Engineer: The target is LptC, the periplasmic protein of the LPS export ABC transporter, here from the Bacteroidota/Chlorobiota group, and the chain may be just one domain of it. The binder is a 64-residue miniprotein. Each chain is numbered from its first residue.
Target sequence: MKKIIFIFCVITAACQQESNIPQQKLALENMQQMPNHTSWNFSMVFMDSSRTKTKLSAKLARVYEQRQETLLDTNVVVEFMNENSKRVAILTADSAKVDDKTRNMFAYGKVKVVSDSTHTTMTTTLLMWNNQTQKLTTTEKVHIVSPSEVIDGTGMESDQYLKNYKIFKVSGIKNP
Starting binder: MEYTKNDEEEDDDDNGMGIYYFKFEHNGKKYTLVARAPKGSKNPAPFFLFLFFFAFKEFLKQAQ

Co-folded model of the target and the binder:
């Protein structure tokens, strides 16, 4: 009934629109800007021996193969558990990026890391996991609260558990 | 101490390898990915996130 139209579209030899360079350039740019894959209400659970070890969720995940990156938009939550499926850390952020080339990861906007293992909370606006150094880093303002101290500063490097950290420029320290 | 034979290329029968499951939801559908990695790791949590995203991208290629 209506399938005849598509056969004519196959003769899209008319797609030989080489007659318009600006049109061709726009199409290429759109292909590079579009995600290759989109996942709405994305969630993932990592299990080891039937035990939940990591949970990740976001409202939207977009994979850009040409850019070699994955973007997580809106309400990013990552939870980490121990051997007894008890949470030991949680990260929340407005968005995140996974860079395939470097395997670095980035969290953006209202970034909060709570380490239950060290009873430490860190907040900032941008946080990077550096795959080469195996450290969390930021160049932005940070606020850290632990049992032994409350620190305000700019710039930080830390292990993943907020156990050993260095603040590059301290602007305030308070002992509880 | 040398474990060069016992480390990774010993044999392919799962001895010393862990089996890790990733359950995920993609556009309203649920899937399971299975991956193997050396057991007993002190791997940081980001390592498993990388493992997942690598496998997830391979899954997406098959689903096209």
């Amino acid at each position: 009934m209506k399938k005849i139209i598509f056969i004519f579209c196959v003769i899209t030899a008319a797609c030989q629109q080489e007659s318009n360079i600006p049109q061709q350039k726009l199409a290429l740019e759109n292909m590079q800007q579009m995600p290759n894959h989109t996942s709405w209400n994305f969630s993932m659970v990592f299990m080891d021996s039937s035990r939940t070890k990591t949970k990740l969720s976001a409202k939207l995940a977009r994979v850009y193969e040409q850019r070699q990156e994955t973007l997580l938009d809106t309400n990013v939550v990552v939870e980490f558990m121990n051997e007894n499926s008890k949470r030991v850390a949680i990260l929340t952020a407005d968005s995140a990026k996974v860079d395939d080339k470097t395997r670095n990861m980035f969290a953006y906007g209202k970034v909060k890391v709570v380490s239950d293992s060290t009873h430490t909370t860190m907040t900032t606006t941008l946080l990077m996991w550096n795959n080469q150094t195996q450290k969390l880093t930021t160049t932005e303002k940070v606020h850290i609260v632990s049992p032994s101290e409350v620190i305000d500063g700019t710039g930080m490097e830390s292990d993943q558990y907020l156990k050993n950290y260095k603040i590059f420029k301290v602007s305030g320290i308070k002992n509880p | 101490m040398e474990y060069t034979k016992n480390d990774e290329e010993e044999d392919d029968d799962d001895n010393g390898m862990g089996i890790y499951y990733f359950k995920f939801e993609h556009n309203g559908k649920k899937y399971t990915l299975v991956a193997r990695a050396p057991k007993g790791s002190k791997n940081p949590a980001p390592f498993f996130l990388f493992l997942f995203f690598f496998a997830f991208k391979e899954f997406l290629k098959q689903a096209q």
What does the site look like?

Analyst: It is mostly a face of β-strands. Target residues Phe42, Met44, Phe46, Leu56, Val63 and Leu72 offer greasy surface, Trp129 offers a broad aromatic one, and Asp100 and Arg103 bring charge. Structures and outcomes here are all computed predictions; nothing has been measured. The starting binder has no reliably predicted placement on the target, so its contacts are unknown. Each variant is built on the running best, which at first is that start.

Engineer: First, Phe22Arg, in the binder's first strand. A large greasy ring becomes a long, positively charged chain. What Phe22 touches is unresolved. How does it fare?

Analyst: The variant comes out behind in the prediction, so Phe22 stays. Arg22 has no dependable placement either. A plausible reason is that charge is costly where a greasy side chain was serving.

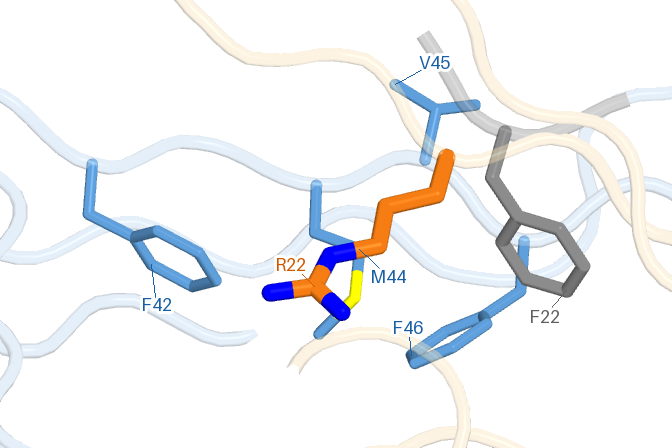
Phe22Arg in close-up, with the old side chain in gray, the new one in orange and target residues Phe42, Met44, Val45 and Phe46 in blue. These views use one predicted model apiece and draw its polar contacts as dashes; a bond that most other predictions lack is treated as absent in the text.

Engineer: Next, Ile19Thr + Lys57Glu. Ile19 is in the same strand and turns polar; Lys57 is in the helix and flips from positive to negative. Neither has known contacts.

Analyst: This pair is disfavored by the calculation, and the running best is unchanged. The new side chains cannot be placed with confidence. Lost greasy surface at 19 or reversed charge at 57 could each hurt, and the pair does not separate them.

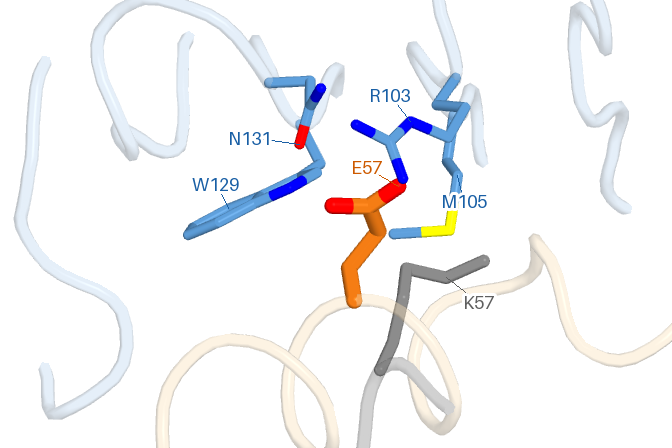
Lys57Glu in close-up, with the old binder laid onto the new pose, beside target residues Arg103, Met105, Trp129 and Asn131.

Engineer: What about Phe48Leu + Phe50Tyr, both in the helix? One ring gives way to a smaller greasy chain and the other gains a hydroxyl. Their partners are still unknown.

Analyst: Predicted affinity is lower, and both phenylalanines are kept. With no trustworthy pose for the variant, the contacts give no explanation, and neither mutation can be singled out.

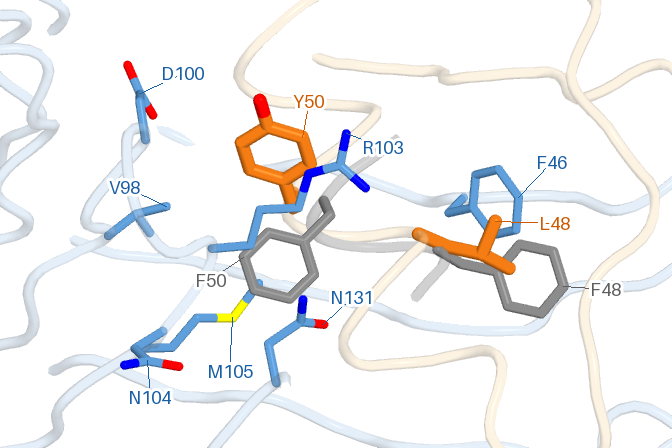
Phe50Tyr and Phe48Leu in close-up, with target residues Phe46, Val98, Asp100, Arg103, Asn104, Met105 and Asn131.

Engineer: Now a triple: Phe24Lys in the strand, plus Ala45Tyr + Pro46Ile at the start of the helix. That trades a ring for a charge, a tiny side chain for a bulky one, and proline for a greasy branched residue. The old contacts are undefined.

Analyst: The triple is expected to reduce affinity and is dropped. Its placement is no clearer. Putting a charge in place of greasy Phe24 is one possible cost, but three changes arrive together.

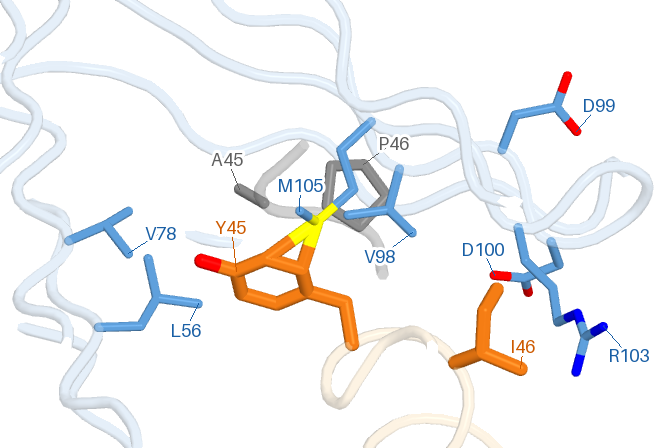
Ala45Tyr and Pro46Ile in close-up, with the old binder laid onto the new pose, near target residues Leu56, Val78, Val98, Asp99, Asp100, Arg103 and Met105.

Engineer: Phe22Tyr + Ala45Gly is gentler: a hydroxyl added in the strand, a methyl removed in the helix. Again, no old contacts can be listed.

Analyst: It still falls behind the running best in the prediction, so Phe22 and Ala45 remain. No reliable contacts emerge. The added polarity at 22 may be unwelcome, though the glycine could equally be at fault.

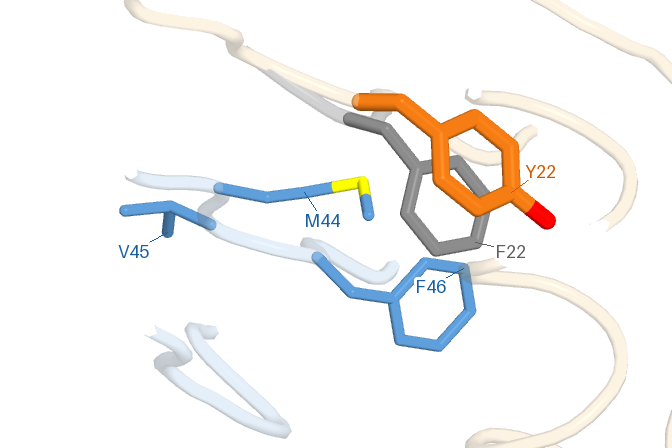
Phe22Tyr in close-up, with target residues Met44, Val45 and Phe46.

Engineer: Lys23Arg + Ala45Lys? The strand position keeps its positive charge, while the small helix residue becomes long and charged. Contacts at both are unresolved.

Analyst: The calculation disfavors this one too, and neither mutation is carried forward. The new pose is equally uncertain. The larger chemical change is at 45, which makes it the likelier problem, but nothing isolates it.

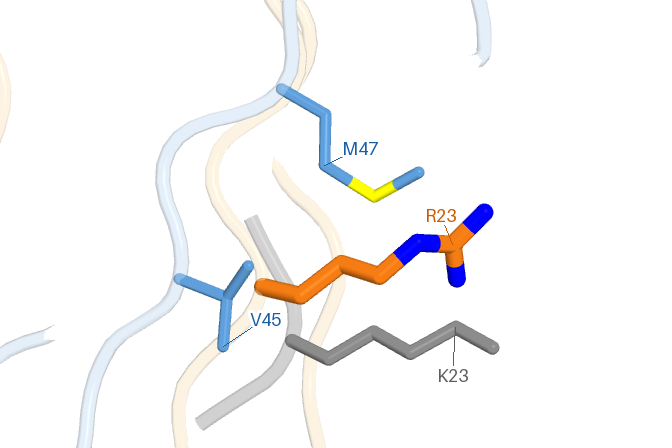
Lys23Arg in close-up, with target residues Val45 and Met47.

Engineer: Then Lys23Phe + Asn27Gly + Lys57Tyr. Two positive charges become aromatic rings, in the strand and the helix, and a loop asparagine loses its side chain. What they touched is not known.

Analyst: Predicted affinity is lower, and the running best stands. The variant has no dependable interface to inspect. Loss of positive charge may matter, but the loop change confounds the reading.

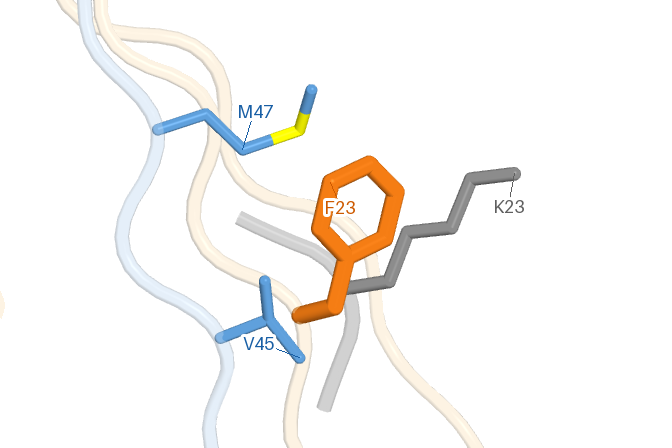
Lys23Phe in close-up, with target residues Val45 and Met47.

Engineer: Phe50Asn + Phe56His replaces two helix rings with more polar side chains, again without known old contacts.

Analyst: It is expected to reduce affinity, so both rings stay. The pose remains unclear. Giving up greasy surface is a reasonable suspicion, shared between the two positions.

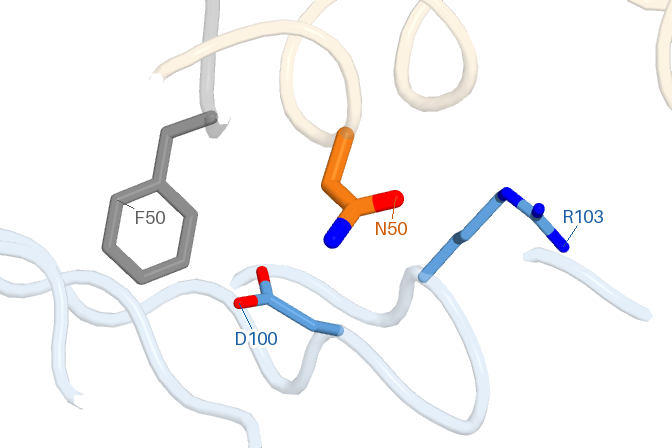
Phe50Asn in close-up, with the old binder laid onto the new pose, beside target residues Asp100 and Arg103.

Engineer: Here is a single mutation in the helix: Phe52Tyr. The ring is kept and a hydroxyl added, with Phe52's own contacts undetermined.

Analyst: Even alone, it comes out behind, and Phe52 is retained. The result belongs to this one mutation, but no confident contacts show why.

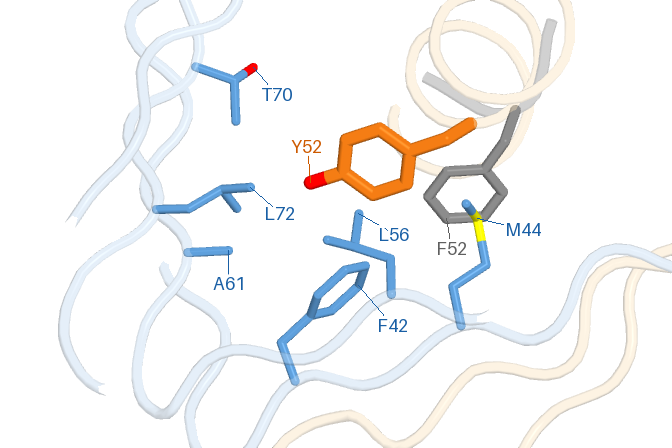
Phe52Tyr in close-up, with target residues Phe42, Met44, Leu56, Ala61, Thr70 and Leu72.

Engineer: Glu25Lys + Phe52Leu + Lys57Gln? The strand residue switches from negative to positive, one helix ring becomes a smaller greasy chain, and another helix residue loses its charge. None has a mapped partner.

Analyst: The triple is disfavored by the calculation, leaving the starting binder as the running best. No clear placement appears. The charge changes at 25 and 57 could contribute, but the effects cannot be divided.

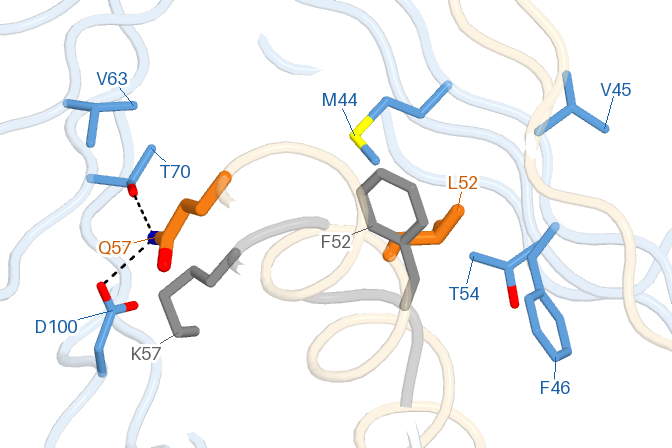
Phe52Leu and Lys57Gln in close-up, with target residues Met44, Val45, Phe46, Thr54, Val63, Thr70 and Asp100.

Engineer: Pro46Phe, alone, puts a large aromatic ring at the start of the helix. Pro46's contacts are unresolved.

Analyst: This variant comes out ahead in the prediction and becomes the running best. Phe46 now has a confident place, against the target's Phe80, Trp129 and Gln160. Its aromatic surface probably suits the two aromatic neighbors.

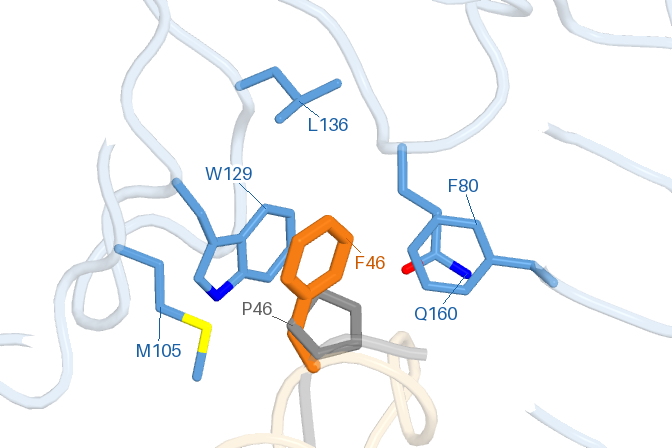
Pro46Phe in close-up, with target residues Phe80, Met105, Trp129, Leu136 and Gln160.

Engineer: On that background, Ser41Val + Lys57Arg. Ser41 is in a loop with no steady target contact. Lys57, in the helix, lies against the target's Val63 and forms a salt bridge with its Asp100. What happens?

Analyst: The pair is favored by the calculation, and both mutations are carried forward. Arg57 keeps the Val63 contact and the salt bridge, sits more closely against Asp100 and adds a hydrogen bond to the target's Thr70. Elsewhere, the binder's Asn43 meets Gln134 and its Leu60 meets Val63. Arginine's positive charge and extra hydrogen bonding plausibly help; Val41 still has no steady target contact, and its share is unknown.

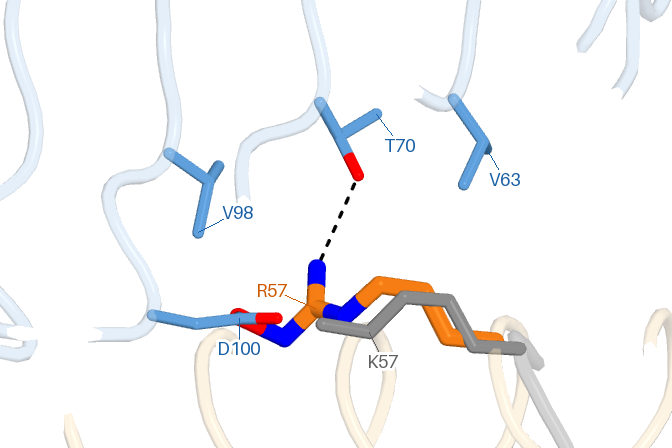
Lys57Arg in close-up, with target residues Val63, Thr70, Val98 and Asp100.

Engineer: Next, Glu25Thr + Phe48Gln + Phe52Ser. In the strand, Glu25 pairs backbone to backbone with the target's Ser43. In the helix, Phe48 lies against Phe46 of the target, and Phe52 against its Phe42 and Met44. Two rings are traded for polar side chains.

Analyst: Predicted affinity is higher, and all three join the running best. Thr25 keeps the backbone pairing and adds a hydrogen bond to Ser43. Gln48 still reaches Phe46; Ser52 keeps Met44 but gives up Phe42. The pose also shifts: the binder's Ile19 gains backbone pairing with Ser49, and Tyr21 gains contact with Met47 and Ser49, while Asn43 loses Trp129 and Gln134. Thr25's small polar side chain seems to suit Ser43, but the gain belongs to the set.

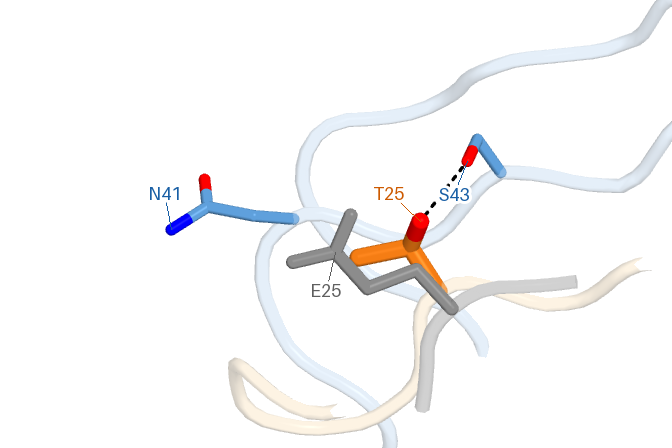
Glu25Thr in close-up, with target residues Asn41 and Ser43.

Engineer: Pro44Asn + Phe50Tyr? Pro44, in the loop, only grazes the target's Gln134, while Phe50, in the helix, rests on its Arg103.

Analyst: The prediction is essentially level, so the running best is kept. Asn44 forms a hydrogen bond to Gln134, Tyr50 stays on Arg103, and the binder's Gln64 gains a hydrogen bond to His37. The added polar contacts bring no clear predicted benefit.

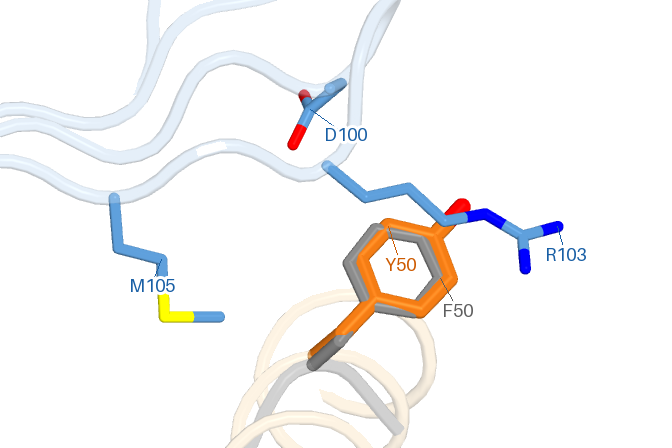
Phe50Tyr in close-up, from the variant that also carries Pro44Asn, with target residues Asp100, Arg103 and Met105.

Engineer: And Phe50Tyr by itself, starting from the same Arg103 contact?

Analyst: Again there is no meaningful change in predicted affinity, and Phe50 stays. Tyr50 holds Arg103, and the Gln64 hydrogen bond to the target's His37 appears here too. Both side chains are aromatic, which may be why they are interchangeable here.

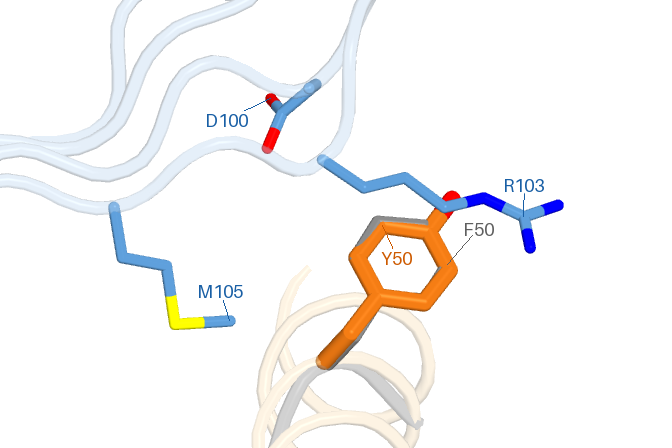
Phe50Tyr as a single mutation in close-up, with target residues Asp100, Arg103 and Met105.

Engineer: Tyr20Phe + His26Tyr changes both ends of the strand. Tyr20 lies against the target's Phe46 and Asp48; His26 touches Ser39 and hydrogen-bonds to it.

Analyst: This variant lands far behind, and neither mutation is kept. Phe20 retains both neighbors. Tyr26 still touches Ser39 but without the hydrogen bond, and the binder's Asn27 loses its hydrogen bond to the backbone of Trp40. Phe50 does gain Met105. The lost polar contacts around 26 are a likely factor, though Tyr20Phe is not cleared.

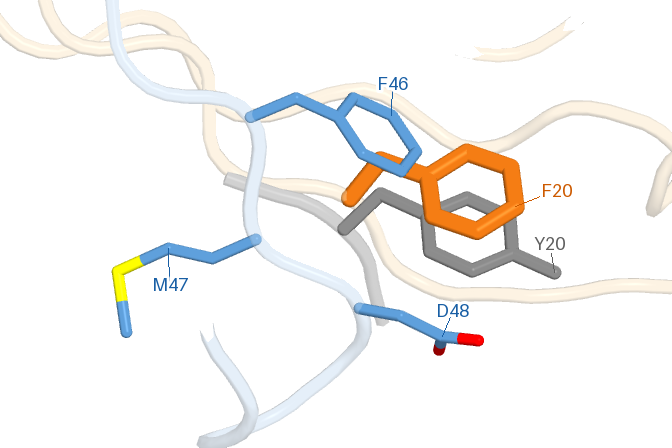
Tyr20Phe in close-up, with target residues Phe46, Met47 and Asp48.

Engineer: Last of the proposals, Tyr20Pro + Phe53Tyr + Lys61Phe. Tyr20 has the contacts just described. Phe53, in the helix, sits among the target's Met44, Leu56, Thr70, Leu72 and Val98, and Lys61, further along, makes only marginal contact with Glu65.

Analyst: A large drop in affinity is predicted, and the running best survives. Pro20 loses Asp48. Tyr53 gives up Leu56 and Leu72 but gains Asp100, with hydrogen bonds to it and to Thr70; Phe61 reaches His37, Val63 and Glu65. The pose shifts: Gly18's backbone hydrogen-bonds to Asp48, Leu49 meets Thr54, Phe50 meets Met105, and Phe56 loses Val63. Less greasy contact around 53 may contribute, but the many gains leave the size of the drop unexplained.

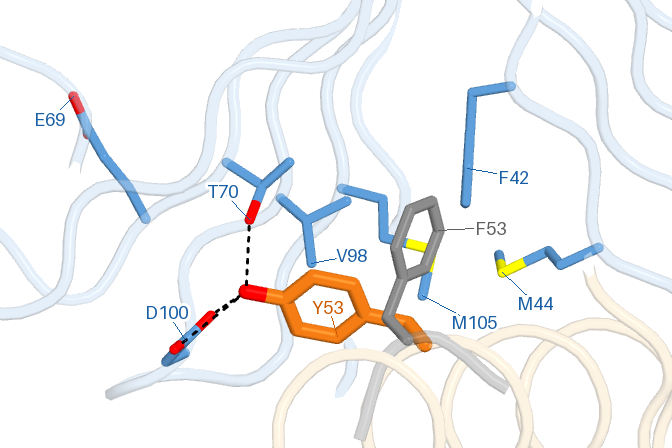
Phe53Tyr in close-up, with target residues Phe42, Met44, Glu69, Thr70, Val98, Asp100 and Met105.

Engineer: One more: Glu9Asp + Phe50Tyr. Glu9 is in a loop without steady target contact, and Phe50 is on Arg103 as before.

Analyst: The calculation calls it about even, so nothing is carried forward. Asp9 also lacks a steady contact, and Tyr50 remains on Arg103. Glu9Asp keeps the negative charge away from the interface, consistent with little effect.

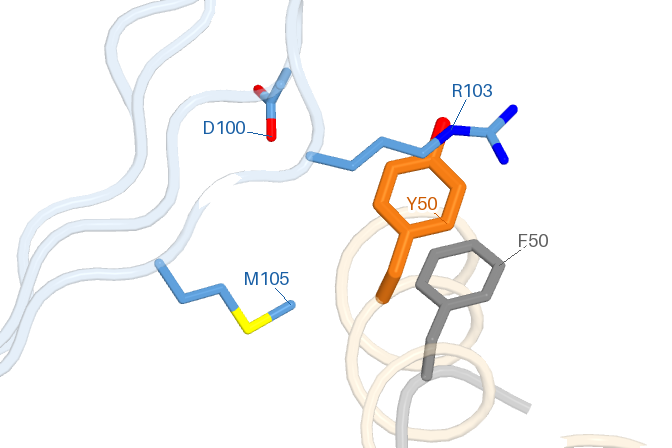
Phe50Tyr in close-up, from the variant that also carries Glu9Asp, with target residues Asp100, Arg103 and Met105.

Engineer: Which design finishes as the best, then?

Analyst: The one combining Pro46Phe, Ser41Val, Lys57Arg, Glu25Thr, Phe48Gln and Phe52Ser. Its predicted affinity is far higher than the start's, and its modelled interface is confident.
Final binder: MEYTKNDEEEDDDDNGMGIYYFKFTHNGKKYTLVARAPKGVKNPAFFQLFLSFFAFREFLKQAQ

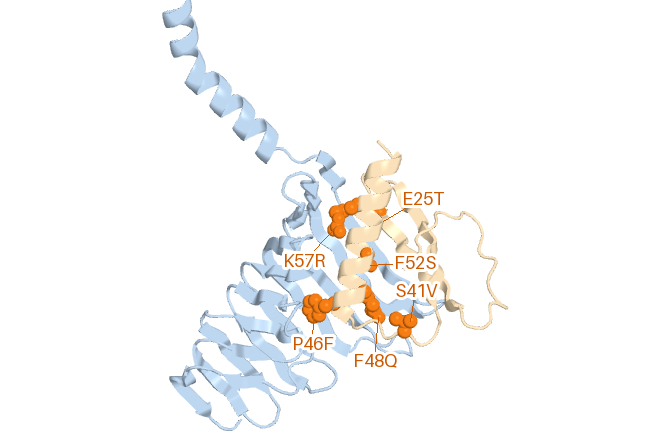
The whole final complex, with the target in pale blue, the binder in pale orange and the side chains that differ from the start as orange spheres.

Engineer: What does this target want from a binder?

Analyst: The predictions favor a strand and a helix working together. In the strand, Ile19, Tyr21, Lys23 and Thr25 pair through their backbones with the target's Ser49, Met47, Val45 and Ser43. Between them, Phe22 and Phe24 offer greasy surface to Phe46 and Met44; charge at 22 is disfavored on its own, and at 24 only within a triple. At the strand's end, His26 and Asn27 supply hydrogen bonds worth keeping.

In the helix, position 46 favors an aromatic ring beside Phe80 and Trp129, the clearest single gain. Ala45 is best left small, though every replacement there came with other changes. Leu49, Phe53, Phe56 and Leu60 supply greasy contact, and position 50 accepts Phe or Tyr against Arg103. Position 57 calls for positive charge facing Asp100: Arg is in the best design, while Glu, Tyr and Gln appear only in losing combinations. Not every helix position needs a ring, since Gln48 and Ser52 belong to a favored set, whereas Tyr52 alone is disfavored.

What to avoid, on these predictions, is charge in the greasy strand positions, loss of the positive charge at 57, and the assumption that more contacts mean tighter binding.